# A minibinder against a MaoC-like domain protein

The starting design was a 66-residue minibinder that set a helix and a strand against a MaoC-like domain-containing protein from Solirubrobacterales. All structures and binding effects described here were predicted by computer, not measured in a laboratory.

Target sequence: MAHGPGRPGMTDRRFPGISDVVTQESINAYAELSGDYNPLHVDLEIAAASEFGGTIAHGPISFQSLFRSLTEGLDVEALPAGSSVSVTYRAPVRPGDAVTARIVRPADESAADGALAASCVNQDGVTVLSGSVLLPPA

Starting design: PSPQFRGILIALGRIADGSALPGHTVTIDVDRDDEGRLRIDIVARNNETGEVRTETTYVPIPEHLR

Co-folded model of the target and the binder:
Amino acid sequence: MAHGPGRPGMTDRRFPGISDVVTQESINAYAELSGDYNPLHVDLEIAAASEFGGTIAHGPISFQSLFRSLTEGLDVEALPAGSSVSVTYRAPVRPGDAVTARIVRPADESAADGALAASCVNQDGVTVLSGSVLLPPA
Amino acid sequence: PSPQFRGILIALGRIADGSALPGHTVTIDVDRDDEGRLRIDIVARNNETGEVRTETTYVPIPEHLR
């Protein structure tokens, strides 16, 4: 029943990791959807000359695996009212990267007002975004 | 993508200025409006400059969430 204080956070079993592979095609589609045609995302020649050595995804593309993990885990098509997602971008995402969501229950049960730790990591174990999710009561 | 996520992506595009770069924080809050739509408030902060941009968008509530 009781778990000792200070235990490491555990992956929340409702939200198994979901990986999405980012492609140049998906980046270009987001540019069209959003109107964000910054050359770093869509111009291969300019991006190749940049510090990144190639195009990088828009930040919002990195949300896809997290959003899918949450909606599939809740068995819904849309996050319910009362949900809050707050994330910080940590590293760029490139075409070909597989971005995998990780959702962790805090080890401290006193923080359990629906709060979860969330991150997305790439195939090399690099954290590309991290933050928290607050879900409404069941 | 789902209608909600598509709406979030569009709203982020209006307020993002290259938010792919490290050091930006995005907060998405989902609530319900008076007409039965999900109201989505998005706040983007450039943590280096402190600049904050916001956007609100709406999507219909899926039938099973009503």

The binder's helix rested on target residues Tyr30, Leu33, Pro60, Phe63 and Phe67. Its strand, from Gly23 to Val30, formed backbone hydrogen bonds with the target strand running from Gly82 to Tyr89. The binder loop connecting helix and strand touched target Phe52, His58 and Arg90.

## The connecting loop and the paired strand

Step 1 put aspartate in place of binder Ala20, a loop residue that lay against target His58. Relative to the running best, here the starting design, this variant was predicted to bind better, and the change was carried forward. Asp20 hydrogen-bonded to target His41 and the backbone of Gly59. These bonds probably outweighed the like charge of nearby target Asp36.

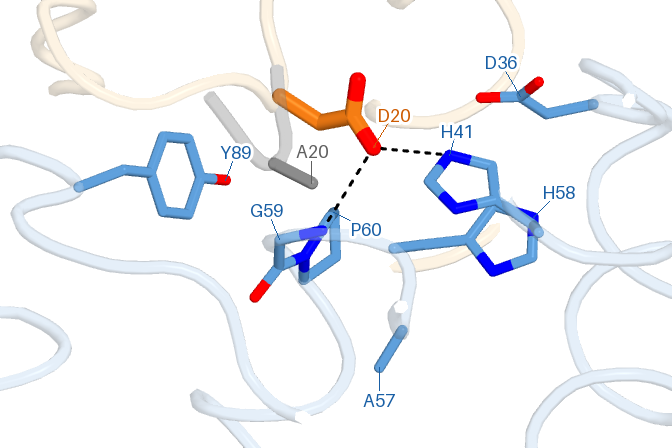
Aspartate (orange) in place of binder Ala20 (gray), with target residues including Asp36, His41 and Gly59 in blue. These views use one predicted model apiece and draw its polar contacts as dashes; the text counts only contacts that most of the models share.

Step 2 put tyrosine in place of Ile28, which touched target Phe63 and Phe67 from the binder's strand. In this variant, the modelled bond with the target was weaker than in the running best. Tyr28 kept the backbone pairing and met target Phe63 and Val85 but not Phe67, while binder Leu12 and Val26 lost contact with Phe63. The larger ring may have disrupted this hydrophobic cluster.

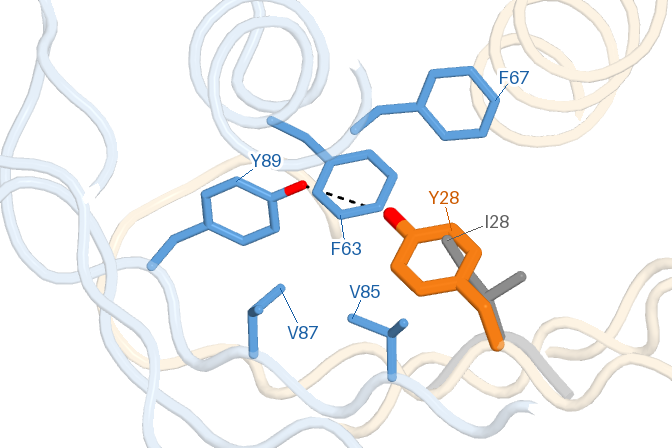
Tyrosine in place of binder Ile28, with target Phe63, Phe67 and Val85.

Step 3 tried isoleucine in place of binder Val30, a strand residue resting on target Pro80 and Ser83. The mutant looked like an improvement in the predictions and became the running best. Ile30 kept the backbone bonds and now leaned on target Leu79, suggesting that the extra carbon helped it reach a more hydrophobic partner.

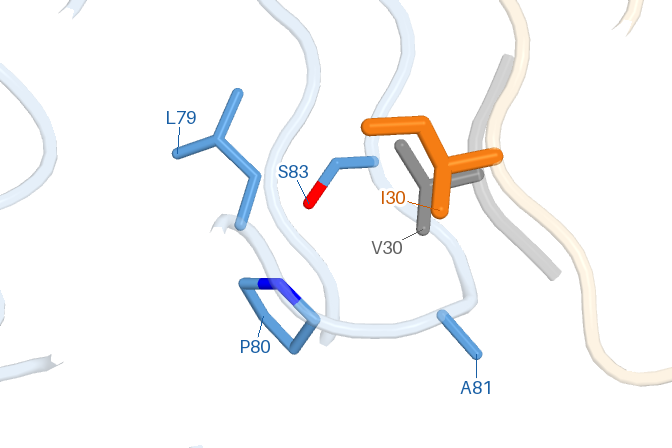
Isoleucine in place of binder Val30, with target Leu79, Pro80 and Ser83.

In step 4, the binder received alanine in place of Leu21, whose side chain reached from the loop to target Leu40. What followed for predicted binding was no net effect, so leucine stayed. Ala21 only grazed target Tyr89, which suggested that the lost contact had contributed little.

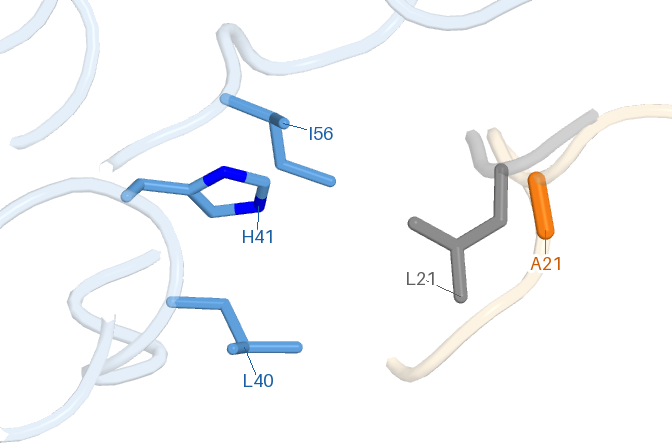
Alanine in place of binder Leu21, with target Leu40, His41 and Ile56.

Step 5 put isoleucine in place of binder Val26, a strand residue that paired with target Val87 and touched Tyr89. Relative to the running best, it was expected to bind about the same and was not kept. Ile26 added contact with target Phe63, perhaps offset by the loop losing contact with target Pro60 and Leu40.

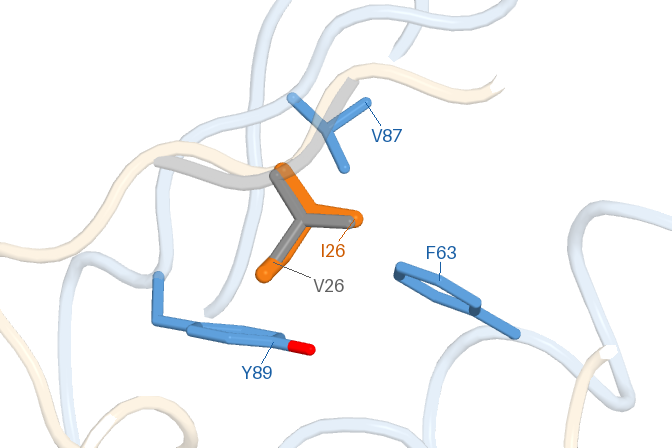
Isoleucine in place of binder Val26, with target Phe63, Val87 and Tyr89.

Step 6 put serine in place of Pro22, where the binder loop sat against target Ala91 and Pro92. Computed binding in this variant was weaker than in the running best. Ser22 merely brushed target Tyr89, and binder Asp20 lost its bond to target His41. Proline's rigid ring probably both supplied contact and held the loop in shape.

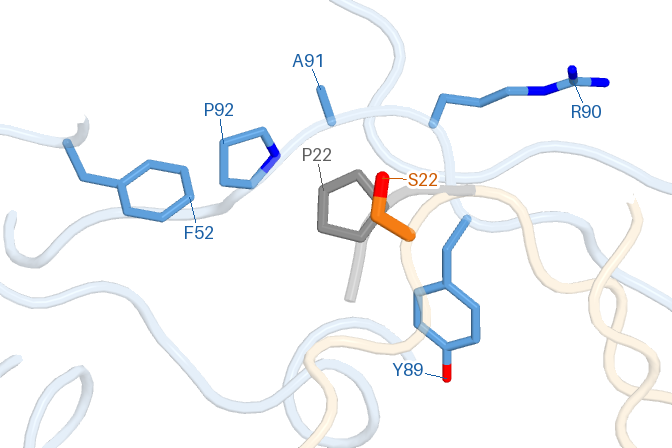
Serine in place of binder Pro22, with target Tyr89, Ala91 and Pro92.

## The helix face and the polar contacts

Step 7 tried glutamine in place of Phe5, which nestled against target Phe63, Gln64 and Phe67 from the binder's helix. In the model, the mutant looked like a step backward. Of those partners, Gln5 retained only Phe67. A flexible, polar amide was probably a poor substitute for a ring on this aromatic patch.

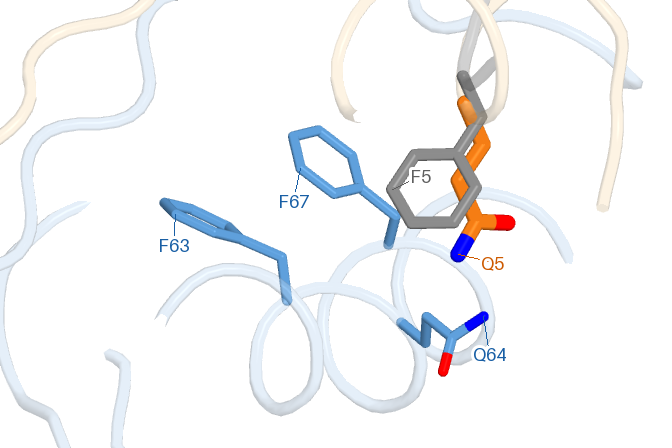
Glutamine in place of binder Phe5, with target Phe63, Gln64 and Phe67.

In step 8, the binder's strand took leucine in place of Asp29, which hydrogen-bonded to target Ser84. No net effect on binding was predicted, and aspartate stayed. Leu29 only skimmed target Ser83 and Ser84. The lost bond may have been worth little, as is common where water competes for the same groups.

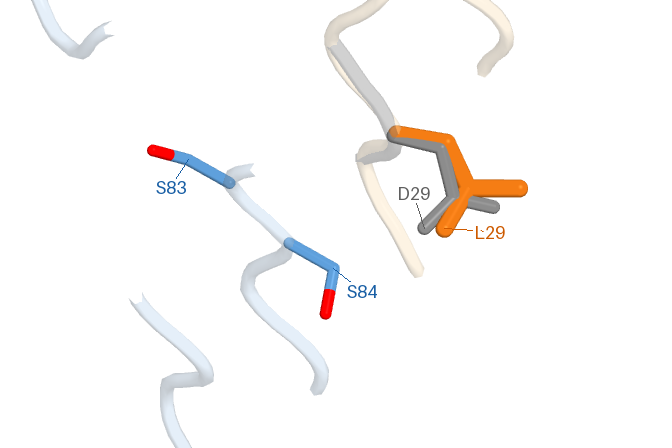
Leucine in place of binder Asp29, with target Ser83 and Ser84.

Step 9 put alanine back in place of binder Asp20, which bonded to target His41 and Gly59 and touched Pro60. Relative to the running best, this variant was predicted to bind worse. Ala20 made only glancing contacts, and its loop neighbours came away from target Leu40 and Pro92. Together with step 1, this suggested that aspartate anchored the loop.

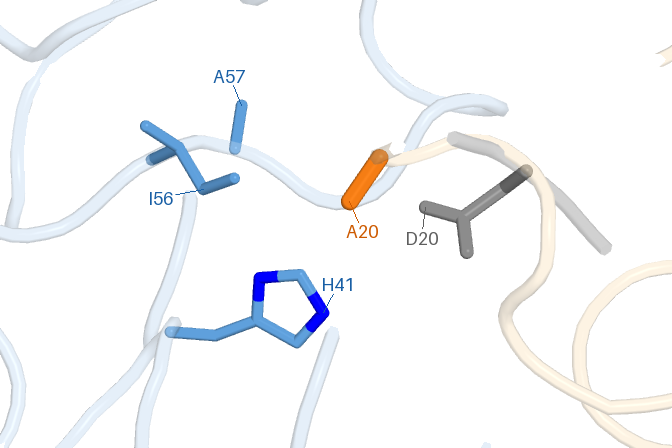
Alanine in place of binder Asp20, with the old binder laid onto the new pose beside target His41, Ile56 and Ala57.

Step 10 put leucine in place of Asn47, in another binder loop that scarcely reached target Thr88. The modelled bond with the target was about as strong as in the running best, and the change was dropped. Leu47 remained just as peripheral, which probably explained the result, although binder Thr25 traded its hydrogen bond to target Thr88 for a packing contact.

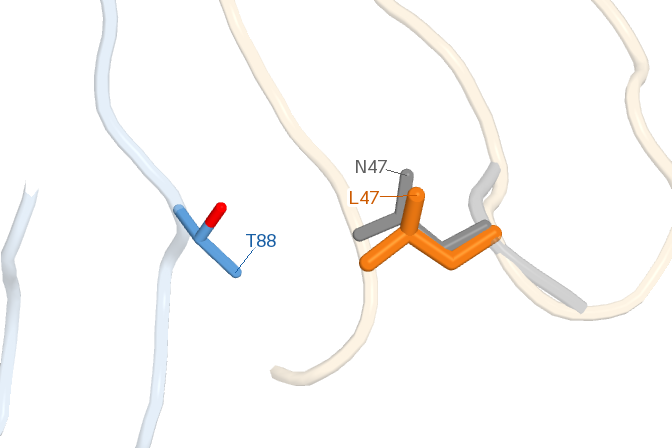
Leucine in place of binder Asn47, with target Thr88.

Step 11 tried threonine in place of binder Asp29, the partner of target Ser84. In the predictions this mutant looked like a wash and was set aside. Despite its hydroxyl, Thr29 only brushed target Ser83 and Ser84, again implying that the hydrogen bond was dispensable.

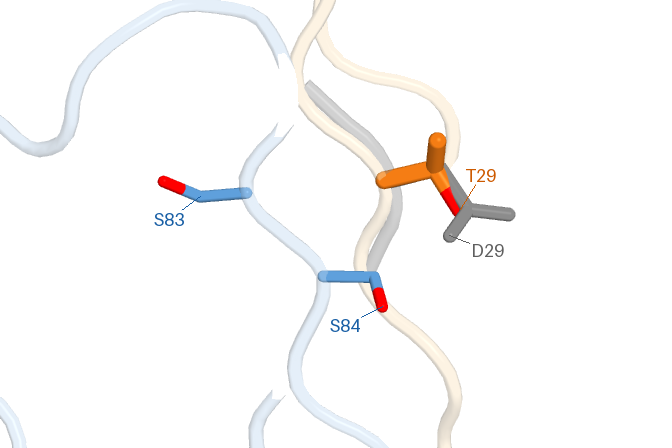
Threonine in place of binder Asp29, with target Ser83 and Ser84.

In step 12, the binder's helix took leucine in place of Ile10, which lightly touched target Leu33 and Ser34. Computed binding was essentially unchanged, so isoleucine stayed. Leu10 settled against target Leu33, but the two similar side chains apparently served equally well.

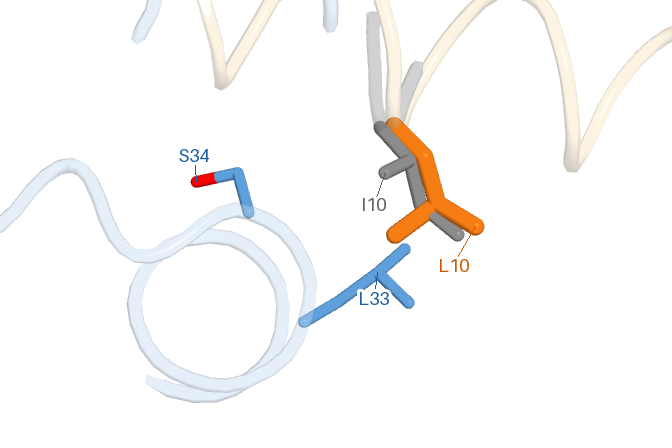
Leucine in place of binder Ile10, with target Leu33 and Ser34.

Step 13 put arginine in place of binder Asp29, reversing the charge of the residue bonded to target Ser84. It was expected to bind about as well as the running best and was not kept. Arg29 made only faint contact with target Ser83 and Ser84, so charge seemed to matter little here.

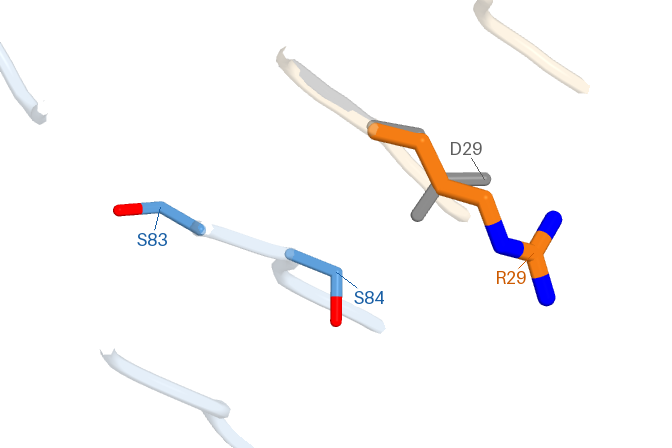
Arginine in place of binder Asp29, with target Ser83 and Ser84.

## Beyond the edge of the interface

Step 14 put threonine in place of binder Asp33, a strand residue with no lasting target contact. Predicted binding was about as strong as in the running best, which stayed unchanged. Thr33 also found no steady partner and probably lay too far out to matter, although binder Leu21 lost contact with target Leu40.

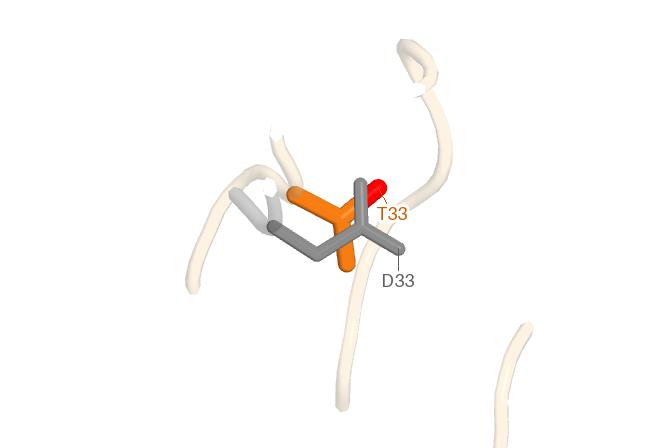
Threonine in place of binder Asp33, with no target residue close enough to draw.

Step 15 tried aspartate in place of binder Gly36, a loop residue that likewise had no consistent contact with the target. The mutant looked like an improvement in the model and became the running best. The new aspartate made no steady target contact either, so the contacts did not explain the gain.

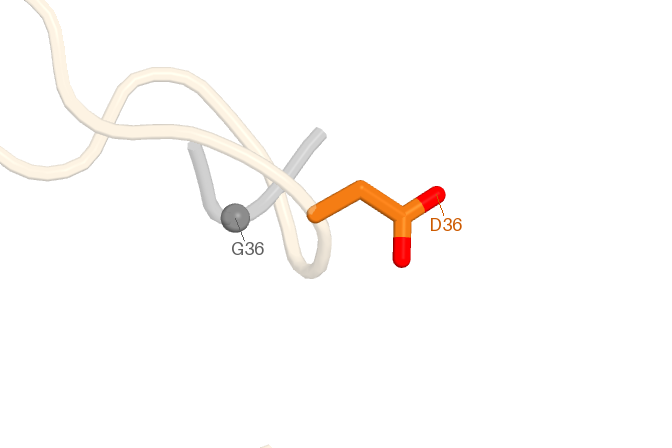
Aspartate in place of binder Gly36, with the old binder laid onto the new pose and no target residue close enough to draw.

## The middle of the paired strand

In step 16, the binder received phenylalanine in place of Val26, which paired with target Val87 and lay against Tyr89. What followed for predicted binding was impairment. Phe26 kept the backbone pairing but exchanged target Tyr89 for Phe63, while binder Asp20 shifted from target Pro60 to His58. Since isoleucine had been tolerated here, the ring was probably too bulky or poorly shaped for the site.

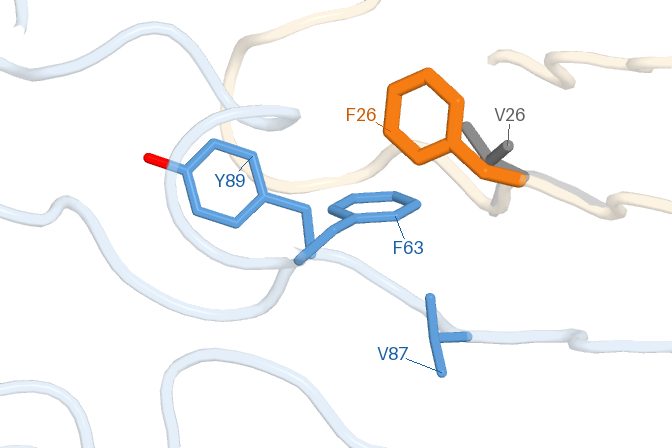
Phenylalanine in place of binder Val26, with target Phe63, Val87 and Tyr89.

## The interface as a whole

The best design overall carried aspartate in place of Ala20, isoleucine in place of Val30 and aspartate in place of Gly36. It was predicted to bind far better than the starting design, and its interface was modelled with confidence.

Final design: PSPQFRGILIALGRIADGSDLPGHTVTIDIDRDDEDRLRIDIVARNNETGEVRTETTYVPIPEHLR

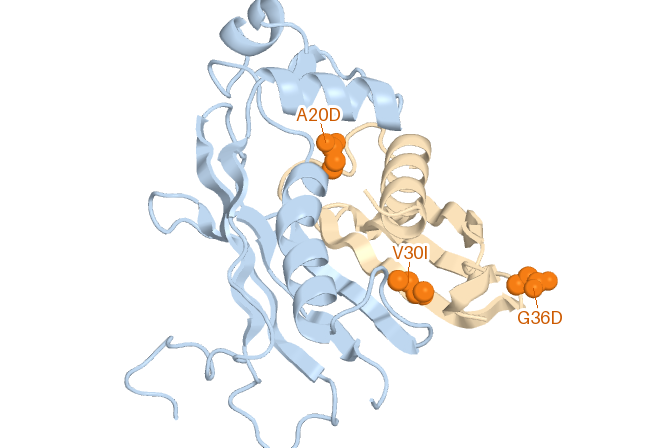
The final complex, with the target in pale blue, the binder in pale orange and side chains that differ from the start as orange spheres.

The predictions favored a binder that paired its strand with target Gly82 to Tyr89 and covered target Phe63 and Phe67 with hydrophobic side chains. On the binder, that meant an aromatic ring at position 5 and branched aliphatic residues along the strand: valine or isoleucine at 26, and isoleucine at 28 and 30. In the connecting loop, they favored aspartate at 20, bonded to target His41 and Gly59, and proline at 22. Aspartate was also preferred to glycine at binder position 36, for no evident reason.

Binder positions 10, 21, 29, 33 and 47 tolerated the changes tried. The choices to avoid, according to the predictions, were aromatic rings at 26 or 28, glutamine at 5, alanine at 20 and serine at 22.